# Reading a Helix Against a SnoaL-Like Domain

## The site and the helix that meets it

One tyrosine gives this site much of its character: its ring offers a hydrophobic face, while its hydroxyl can still form hydrogen bonds. It belongs to the target, a SnoaL-like domain from Candidatus Nitrosocosmicus franklandus. The structures and outcomes described here are all computed; none is measured.

Target sequence: MARDYLSDNFSYVSPVNSFDNPESYLKYFERQYQIRGLTKLDFKKVFTEEKDVCILQEYDSQIMCFWIKVDDNEKINSIRAILDPRPFMQPK

Starting binder: KKKKKEARRRRRERLSAHQRAIRRFYMFQAHSQIGYVVRQMMDRAREERKGGPLSEEEEEEIRRRLEEMLDEAEDAVDELLDR

Here is the predicted structure of the unmutated complex.
């Protein structure tokens, strides 16, 4: 279950939106799978320093960077997404 | 099946802290996407049953497909970490 990977106090932040709980994050991204399709399990590059991991990944023809923190129970506690918000702000 | 599961466990024990975090992120994405796919399968099967319960054959087939997708995802993530 995807929920089992997230801590109870999990948070997500991006230039487009934010969620302060795992359920809202999961619901939002399920909708994105429906609209934009599934993503390839792949990365372009990974940057690591101390306890931080940043993953550069392509999704829907856009490059995104995910700054991920994992807690002491090995649950994902925080994801901060760095992306170009312009596709979400421009009229079709 | 049992040998493959044990080999995966030994590989996970050798991963660095950073590699474990990367693995968790991609296994999380895999489970999230596979959960969506399984829900679509269940919704389609229930629609054919007009909302009634799934047959044992339908449940078994969906479970088999779930296990297959998870196995493939774990292999893909393992290959990703070997790069």
């Amino acid at each position: 279950m995807a929920r089992d990977y997230l801590s109870d106090n999990f948070s997500y932040v991006s230039p487009v939106n934010s969620f302060d709980n795992p359920e809202s994050y999961l619901k939002y991204f399920e909708r994105q799978y429906q609209i934009r399709g599934l993503t390839k399990l792949d990365f372009k590059k990974v940057f690591t320093e101390e306890k931080d991991v940043c993953i550069l990944q392509e999704y829907d023809s856009q490059i995104m960077c995910f700054w991920i923190k994992v807690d002491d129970n090995e649950k994902i506690n925080s994801i901060r997404a760095i992306l170009d918000p312009r596709p979400f702000m421009q009229p079709k | 099946k049992k040998k493959k599961k044990e080999a995966r466990r030994r590989r996970r024990e050798r991963l660095s802290a950073h590699q474990r975090a990367i693995r968790r992120f991609y296994m999380f994405q895999a489970h999230s996407q596979i959960g969506y796919v399984v829900r679509q399968m269940m919704d389609r099967a229930r629609e054919e049953r007009k909302g009634g319960p799934l047959s044992e054959e339908e449940e078994e087939e969906i479970r088999r497909r779930l296990e297959e997708m998870l196995d493939e995802a774990e292999d893909a993530v393992d290959e990703l970490l070997d790069r």

That tyrosine is the target's Tyr5. Target helices also supply Ala2, Tyr25, Leu26, Phe29, Glu30 and Tyr33. Strands bring Val46, Thr48, Val53, Ile55, Ile68, Val70, Glu74 and Ile76, and loops bring Leu38, Thr39, Leu41 and Phe43. The 83-residue binder meets them mostly through its second helix, with Leu80 reaching in from the third. Each round tests swaps on the baseline, the best design so far, and only a round predicted to be beneficial replaces it.

## The Glu74 strand and the helical side

The first round is Arg24Ala, on the binder's second helix. The arginine side chain hydrogen-bonds to the backbone of target Glu74. The swap is predicted to be beneficial, and Ala24 enters the baseline. Alanine makes only slight contact with Tyr5, Val70, Glu74 and Ile76. The contacts do not explain why losing a hydrogen bond helps; perhaps a charge gains little beside Val70 and Ile76.

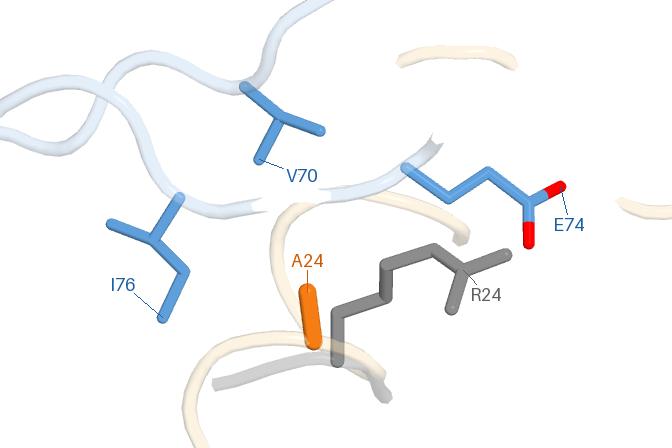
Arg24Ala near target residues Val70, Glu74 and Ile76, with the old side chain gray, the new one orange and the target blue. Throughout, dashed lines are the polar contacts of just the one model drawn; the discussion ignores those that don't recur across predictions.

The next round joins Phe28Tyr + Ala30Phe + Gln33Phe. Phe28 lies against target Ala2, Tyr5, Leu6, Tyr25, Leu26 and Ile76, and Ala30 against Leu41. Gln33 touches target Tyr33, Leu38 and Thr39, and hydrogen-bonds to the backbone of Thr39. Together the swaps are predicted to be strongly deleterious. The model finds no reliable placement, so new contacts cannot be read. One likely cost is at position 33, where phenylalanine's side chain cannot hydrogen-bond as glutamine's does.

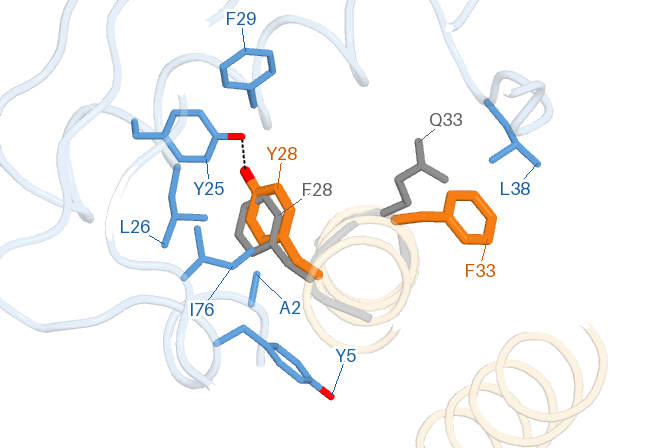
Phe28Tyr and Gln33Phe near target residues Ala2, Tyr5, Tyr25, Leu26, Phe29, Leu38 and Ile76.

Round three is Arg20Tyr + Ala21Val + Ala24Lys + Ala30Val. Arg20 forms a salt bridge with target Glu74, Ala21 touches Val53 and Val70, Ala24 makes its slight contacts, and Ala30 meets Leu41. The set is predicted to be neutral, so the baseline stands. Tyr20 still contacts Glu74, Val21 adds Ile68, and Val30 keeps Leu41. Lys24 touches Tyr5 and Ile76 and hydrogen-bonds to the backbone of Glu74. These gains may offset the lost salt bridge.

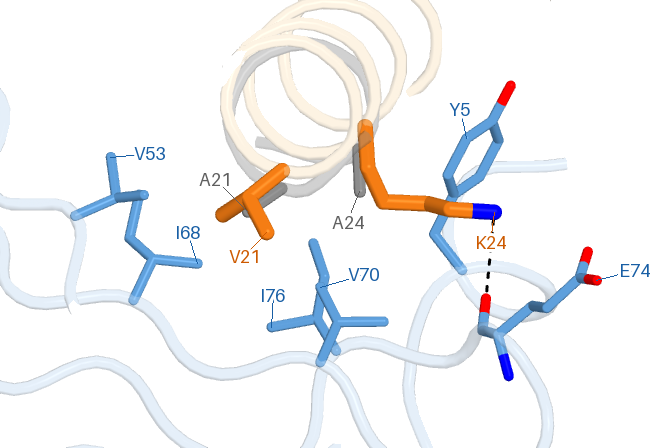
Ala24Lys and Ala21Val near target residues Tyr5, Val53, Ile68, Val70, Glu74 and Ile76.

Round four is Met27Val + Gln33Met + Ala73Ser + Leu80Ala. Met27 packs against target Tyr5, and Gln33 holds its contacts with Tyr33, Leu38 and Thr39. On the third helix, Ala73 grazes Leu41 while Leu80 covers Leu41, Asp42 and Phe43. Computed binding goes down sharply, again without a dependable pose. Valine and alanine offer less hydrophobic surface than the residues they replace, which may contribute, but the swaps cannot be separated.

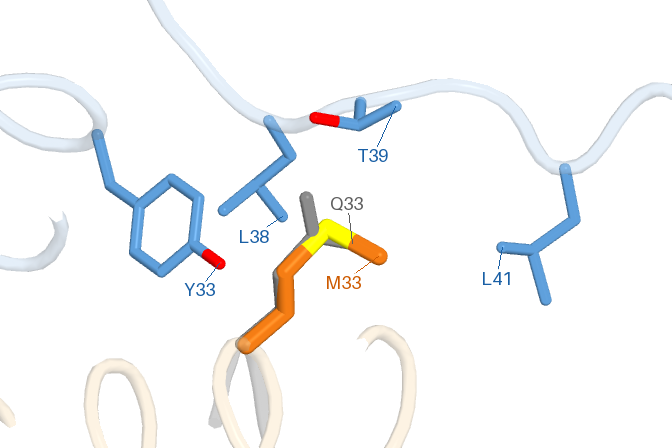
Gln33Met near target residues Tyr33, Leu38, Thr39 and Leu41.

## The sheet and the Phe43 loop

Round five is Ala21Ile + Phe25Val + Tyr36Leu + Leu80Tyr. Ala21 touches target Val53 and Val70; Phe25 packs against Ile55, Phe66, Ile68 and Ile79; Tyr36 meets Tyr33 and Gln34; and Leu80 covers Leu41, Asp42 and Phe43. The combination is predicted to be strongly deleterious. Ile21 adds Lys51, Val25 contacts Ile55, Ile68 and Ile76, and Leu36 keeps its neighbors. Tyr80 holds Phe43 and gains Val46, but leaves Leu41 and Asp42. Binder Ser32 also loses target Tyr33, which may be part of the cost.

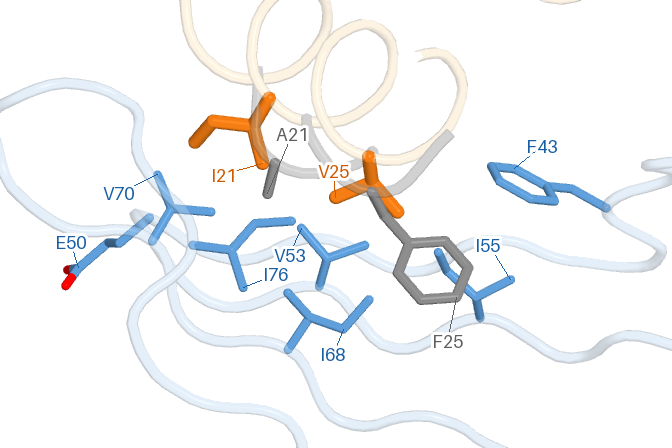
Phe25Val and Ala21Ile near target residues Phe43, Glu50, Val53, Ile55, Ile68, Val70 and Ile76.

Leu80Asn comes alone in round six, replacing the leucine that packs against target Leu41, Asp42 and Phe43. It is predicted to be deleterious. Asn80 has no steady target contact, although binder Tyr26 gains a hydrogen bond to the backbone of Leu41. Asparagine's polarity is probably a poor match for Leu41 and Phe43.

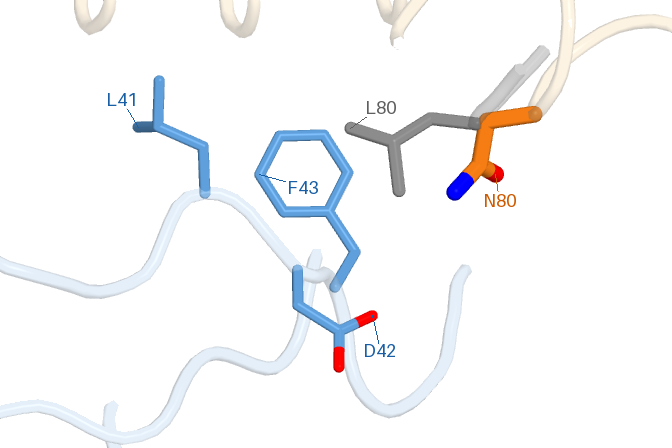
Leu80Asn near target residues Leu41, Asp42 and Phe43.

Round seven is His18Arg + Phe25Trp + Tyr36Met. His18 touches target Thr48 and Val53 and hydrogen-bonds to the backbone of Glu50; Phe25 and Tyr36 have the contacts just described. Computed binding goes down. Arg18 touches Val46 and Thr48 but loses the Glu50 bond. Trp25 keeps phenylalanine's contacts, adds Phe43 and Ile76, and hydrogen-bonds to Gln57, while Met36 keeps Tyr33 and Gln34. The contacts do not single out a cause.

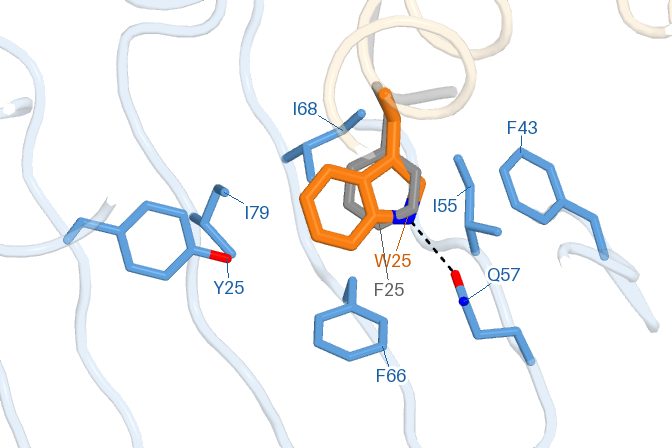
Phe25Trp near target residues Tyr25, Phe43, Ile55, Gln57, Phe66, Ile68 and Ile79.

Round eight is Phe25Trp + Tyr26Lys + Ser32Leu. Phe25 still packs against the sheet. Tyr26 contacts target Leu41, Asp42, Phe43 and Ile55 and hydrogen-bonds to the backbone of Asp42, while Ser32 packs against and hydrogen-bonds to Tyr33. The trio is predicted to be strongly deleterious, with no trustworthy placement. Lysine trades an aromatic ring for a charged chain, probably a poor fit beside Leu41 and Phe43.

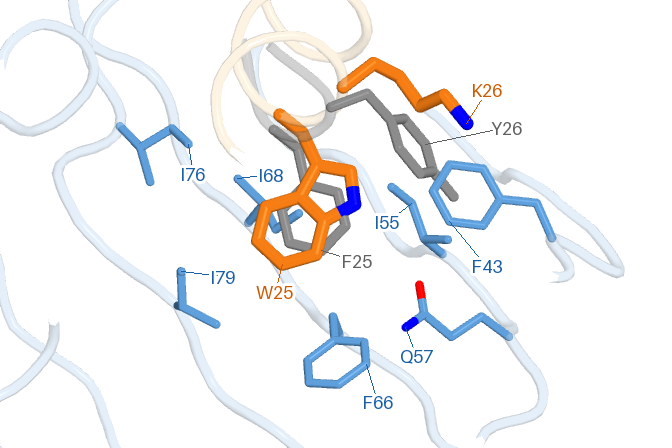
Phe25Trp and Tyr26Lys near target residues Phe43, Ile55, Gln57, Phe66, Ile68, Ile76 and Ile79.

Round nine is Ala21Lys + Gln33Val + Tyr36Ala + Leu80Thr. The old residues serve, in turn, target Val53 and Val70; Tyr33, Leu38 and Thr39; Tyr33 and Gln34; and Leu41, Asp42 and Phe43. Computed binding drops steeply, and no new contacts can be trusted. Lysine's charge may sit badly near Val53 and Val70, though any of the four could contribute.

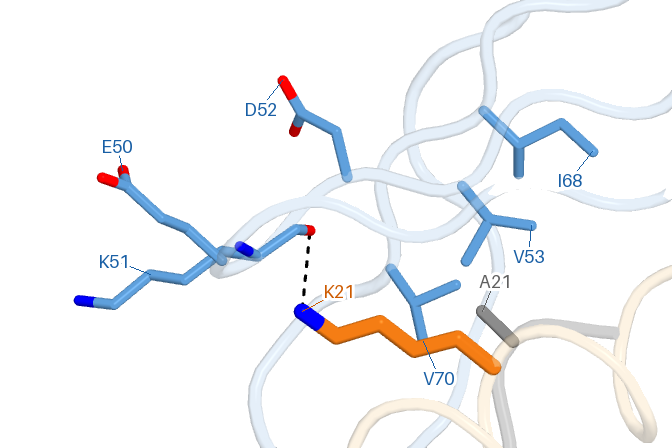
Ala21Lys near target residues Glu50, Lys51, Asp52, Val53, Ile68 and Val70.

## The pocket around Tyr5 and Ile76

Round ten is Arg20Asn + Phe28Val + Gln33Leu. Arg20 pairs with target Glu74, Phe28 fills the space among Ala2, Tyr5, Leu6, Tyr25, Leu26 and Ile76, and Gln33 bonds to the backbone of Thr39. The result is predicted to be strongly deleterious, and the pose is unreliable. Valine offers less surface than phenylalanine, and leucine cannot replace glutamine's hydrogen bond; either may matter.

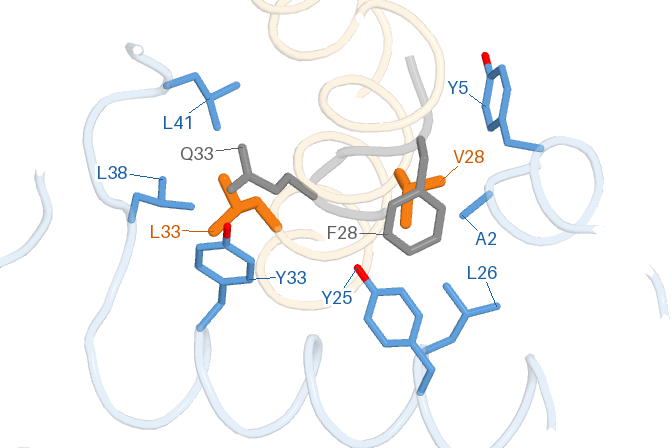
Phe28Val and Gln33Leu near target residues Ala2, Tyr5, Tyr25, Leu26, Tyr33, Leu38 and Leu41.

Round eleven is Ala24Val + Phe28His + Leu66Met. Ala24 makes only slight contacts, Phe28 fills the pocket as before, and Leu66, on the third helix, has no steady target contact. Computed binding goes up, and all three swaps enter the baseline. Val24 packs against Glu74 and Ile76. His28 keeps Ala2, Tyr5, Leu6 and Ile76, and hydrogen-bonds to Tyr25 and the backbone of Ala2. Met66 still touches nothing steadily. Valine's added hydrophobic surface may help, but the round does not divide the credit.

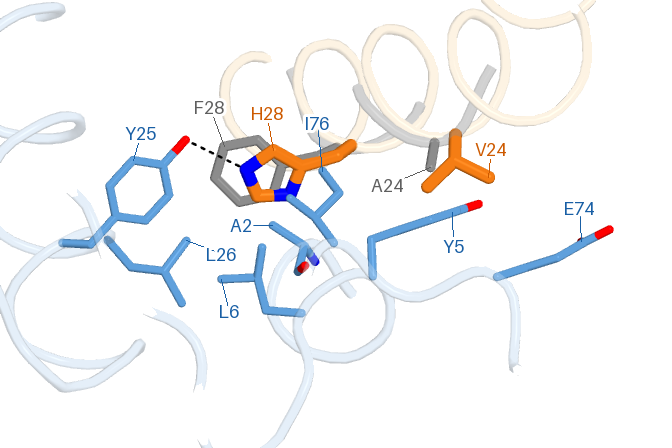
Phe28His and Ala24Val near target residues Ala2, Tyr5, Leu6, Tyr25, Leu26, Glu74 and Ile76.

Round twelve is Phe25Tyr + Gln33Asn + Tyr36Trp. Phe25 now contacts target Ile55, Phe66 and Ile68; Gln33 retains Tyr33, Leu38 and its Thr39 backbone bond; Tyr36 touches Tyr33, Gln34 and Leu38. The set is predicted to be deleterious. Tyr25 gains Phe43 and a hydrogen bond to Gln57 but loses Phe66. Asn33 keeps the Thr39 bond and adds hydrogen bonds to target Tyr33, while Trp36 loses Gln34. The contacts do not explain why these added bonds fail to help.

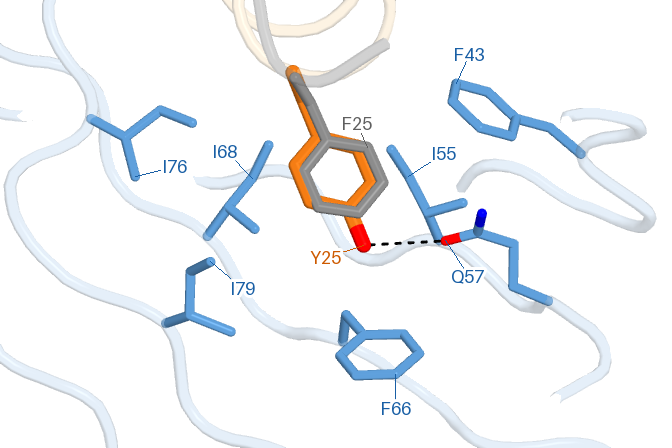
Phe25Tyr near target residues Phe43, Ile55, Gln57, Phe66, Ile68, Ile76 and Ile79.

Round thirteen, His28Phe, removes the histidine that packs in the pocket and hydrogen-bonds to target Tyr25 and the Ala2 backbone. It is predicted to be neutral, and His28 stays. Phe28 regains packing on Tyr25 and Leu26 but gives up both hydrogen bonds, so the two kinds of contact may roughly balance.

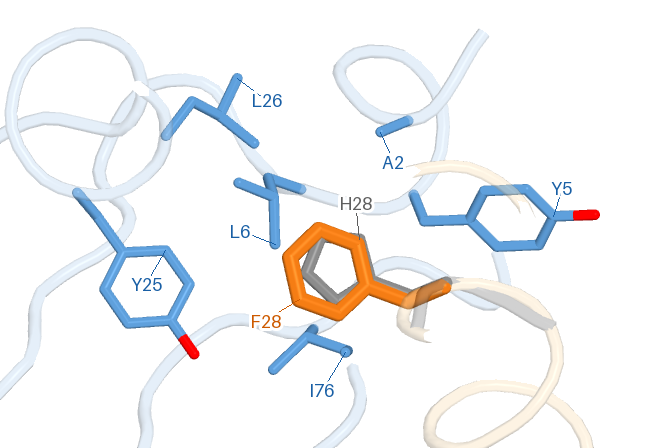
His28Phe near target residues Ala2, Tyr5, Leu6, Tyr25, Leu26 and Ile76.

## Across the strands

Round fourteen is Ile22Thr, at a residue packed against target Val46. Computed binding goes down. Thr22 contacts Phe43 instead, and binder Tyr26 loses Asp42 and Ile55. Threonine is smaller and more polar than isoleucine, which probably suits Val46 less well.

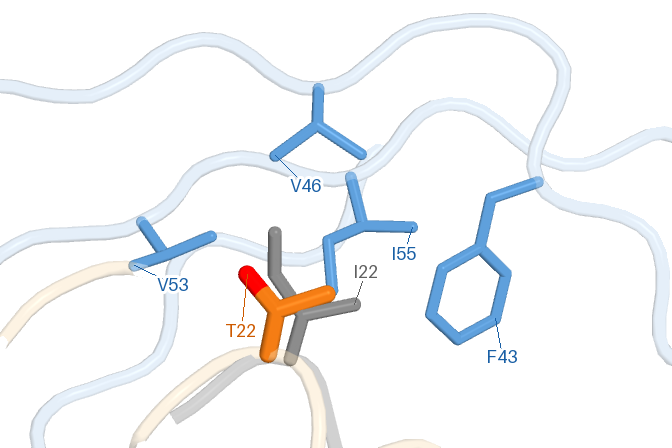
Ile22Thr near target residues Phe43, Val46, Val53 and Ile55.

Round fifteen is Lys3Glu + Ala21Leu + Phe25Val + Ser32Met. Lys3, on the first helix, has no steady target contact. Ala21 touches Val70, Phe25 packs against Ile55, Phe66 and Ile68, and Ser32 packs against and hydrogen-bonds to target Tyr33. The combination is predicted to be beneficial, and all four swaps join the baseline. Leu21 reaches Lys51, Val53 and Val70; Val25 meets Phe43, Val53 and Ile68; Met32 spans Ala2, Tyr25, Leu26, Phe29 and Tyr33. Glu3 remains without contact. Arg20's salt bridge and His18's bond to the Glu50 backbone disappear, but the wider hydrophobic contact may outweigh them.

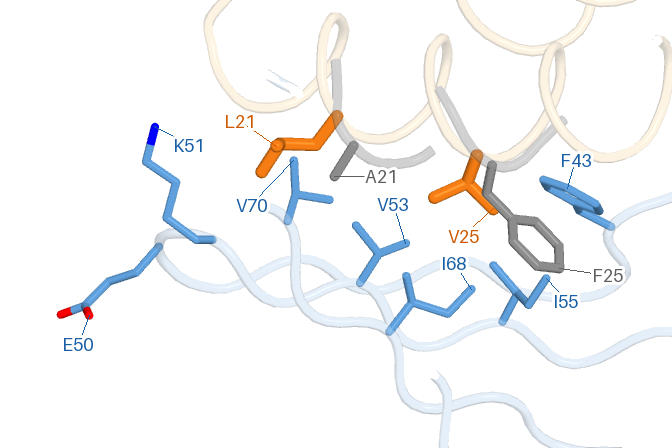
Phe25Val and Ala21Leu near target residues Phe43, Glu50, Lys51, Val53, Ile55, Ile68 and Val70.

Round sixteen is Val24Leu, at a residue now packed against target Ile76. It is predicted to be neutral, so Val24 remains. Leu24 contacts Tyr5 and Val70 instead, and binder His31 gains a hydrogen bond to Tyr5. Either hydrophobic side chain seems to serve here.

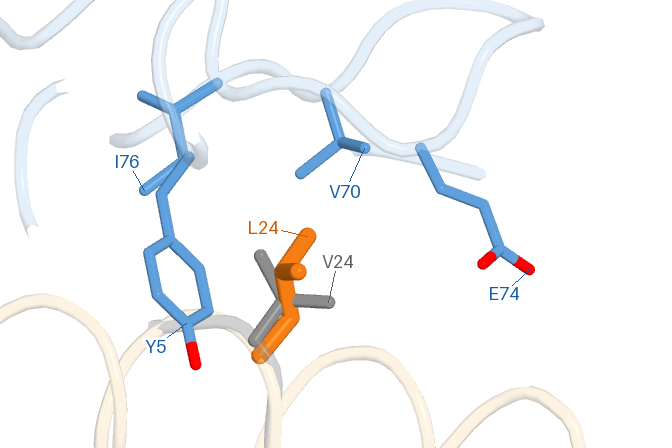
Val24Leu near target residues Tyr5, Val70, Glu74 and Ile76.

## The finished interface

The best design overall is the baseline set in round fifteen. It carries Lys3Glu, Ala21Leu, Arg24Val, Phe25Val, Phe28His, Ser32Met and Leu66Met relative to the start, and is predicted to bind far better.

Final binder: KKEKKEARRRRRERLSAHQRLIRVVYMHQAHMQIGYVVRQMMDRAREERKGGPLSEEEEEEIRRRMEEMLDEAEDAVDELLDR

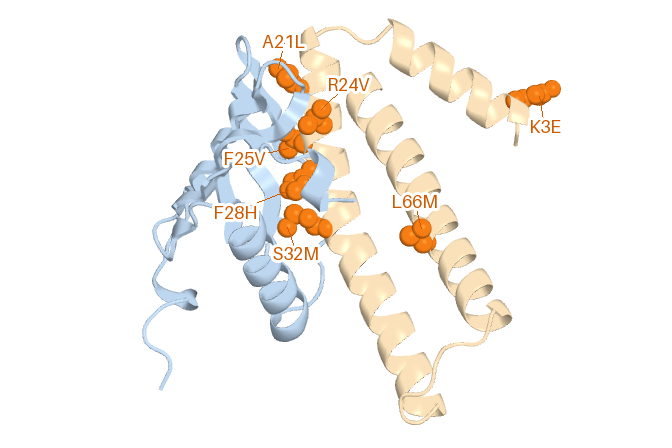
The whole final complex, with the target pale blue, the binder pale orange and the side chains that differ from the start as orange spheres.

## What this target wants from a binder

The predictions favor a second helix with a mostly hydrophobic face and a few well-placed polar groups. Position 22 wants isoleucine for Val46 and Thr48; threonine alone is predicted to be worse. Position 24 favors a small or medium hydrophobic residue over arginine, with valine and leucine about equal. Leucine at 21, valine at 25 and methionine at 32 suit the final design as a group, but their separate effects are unknown, and valine at 25 also appears in a losing set.

Position 28 accepts histidine or phenylalanine about equally; tyrosine and valine appear only in losing sets. Keeping Gln33, which bonds to the Thr39 backbone, and Tyr36, beside target Tyr33, looks prudent: every set that replaces either is predicted to be worse, though neither is tested alone. Leu80 should stay hydrophobic against Phe43, since asparagine alone is predicted to be deleterious.

The main things to avoid are polar replacements at 22 and 80 and, more tentatively, lysine at 21 or 26. Extra contacts or hydrogen bonds do not by themselves ensure better predicted binding.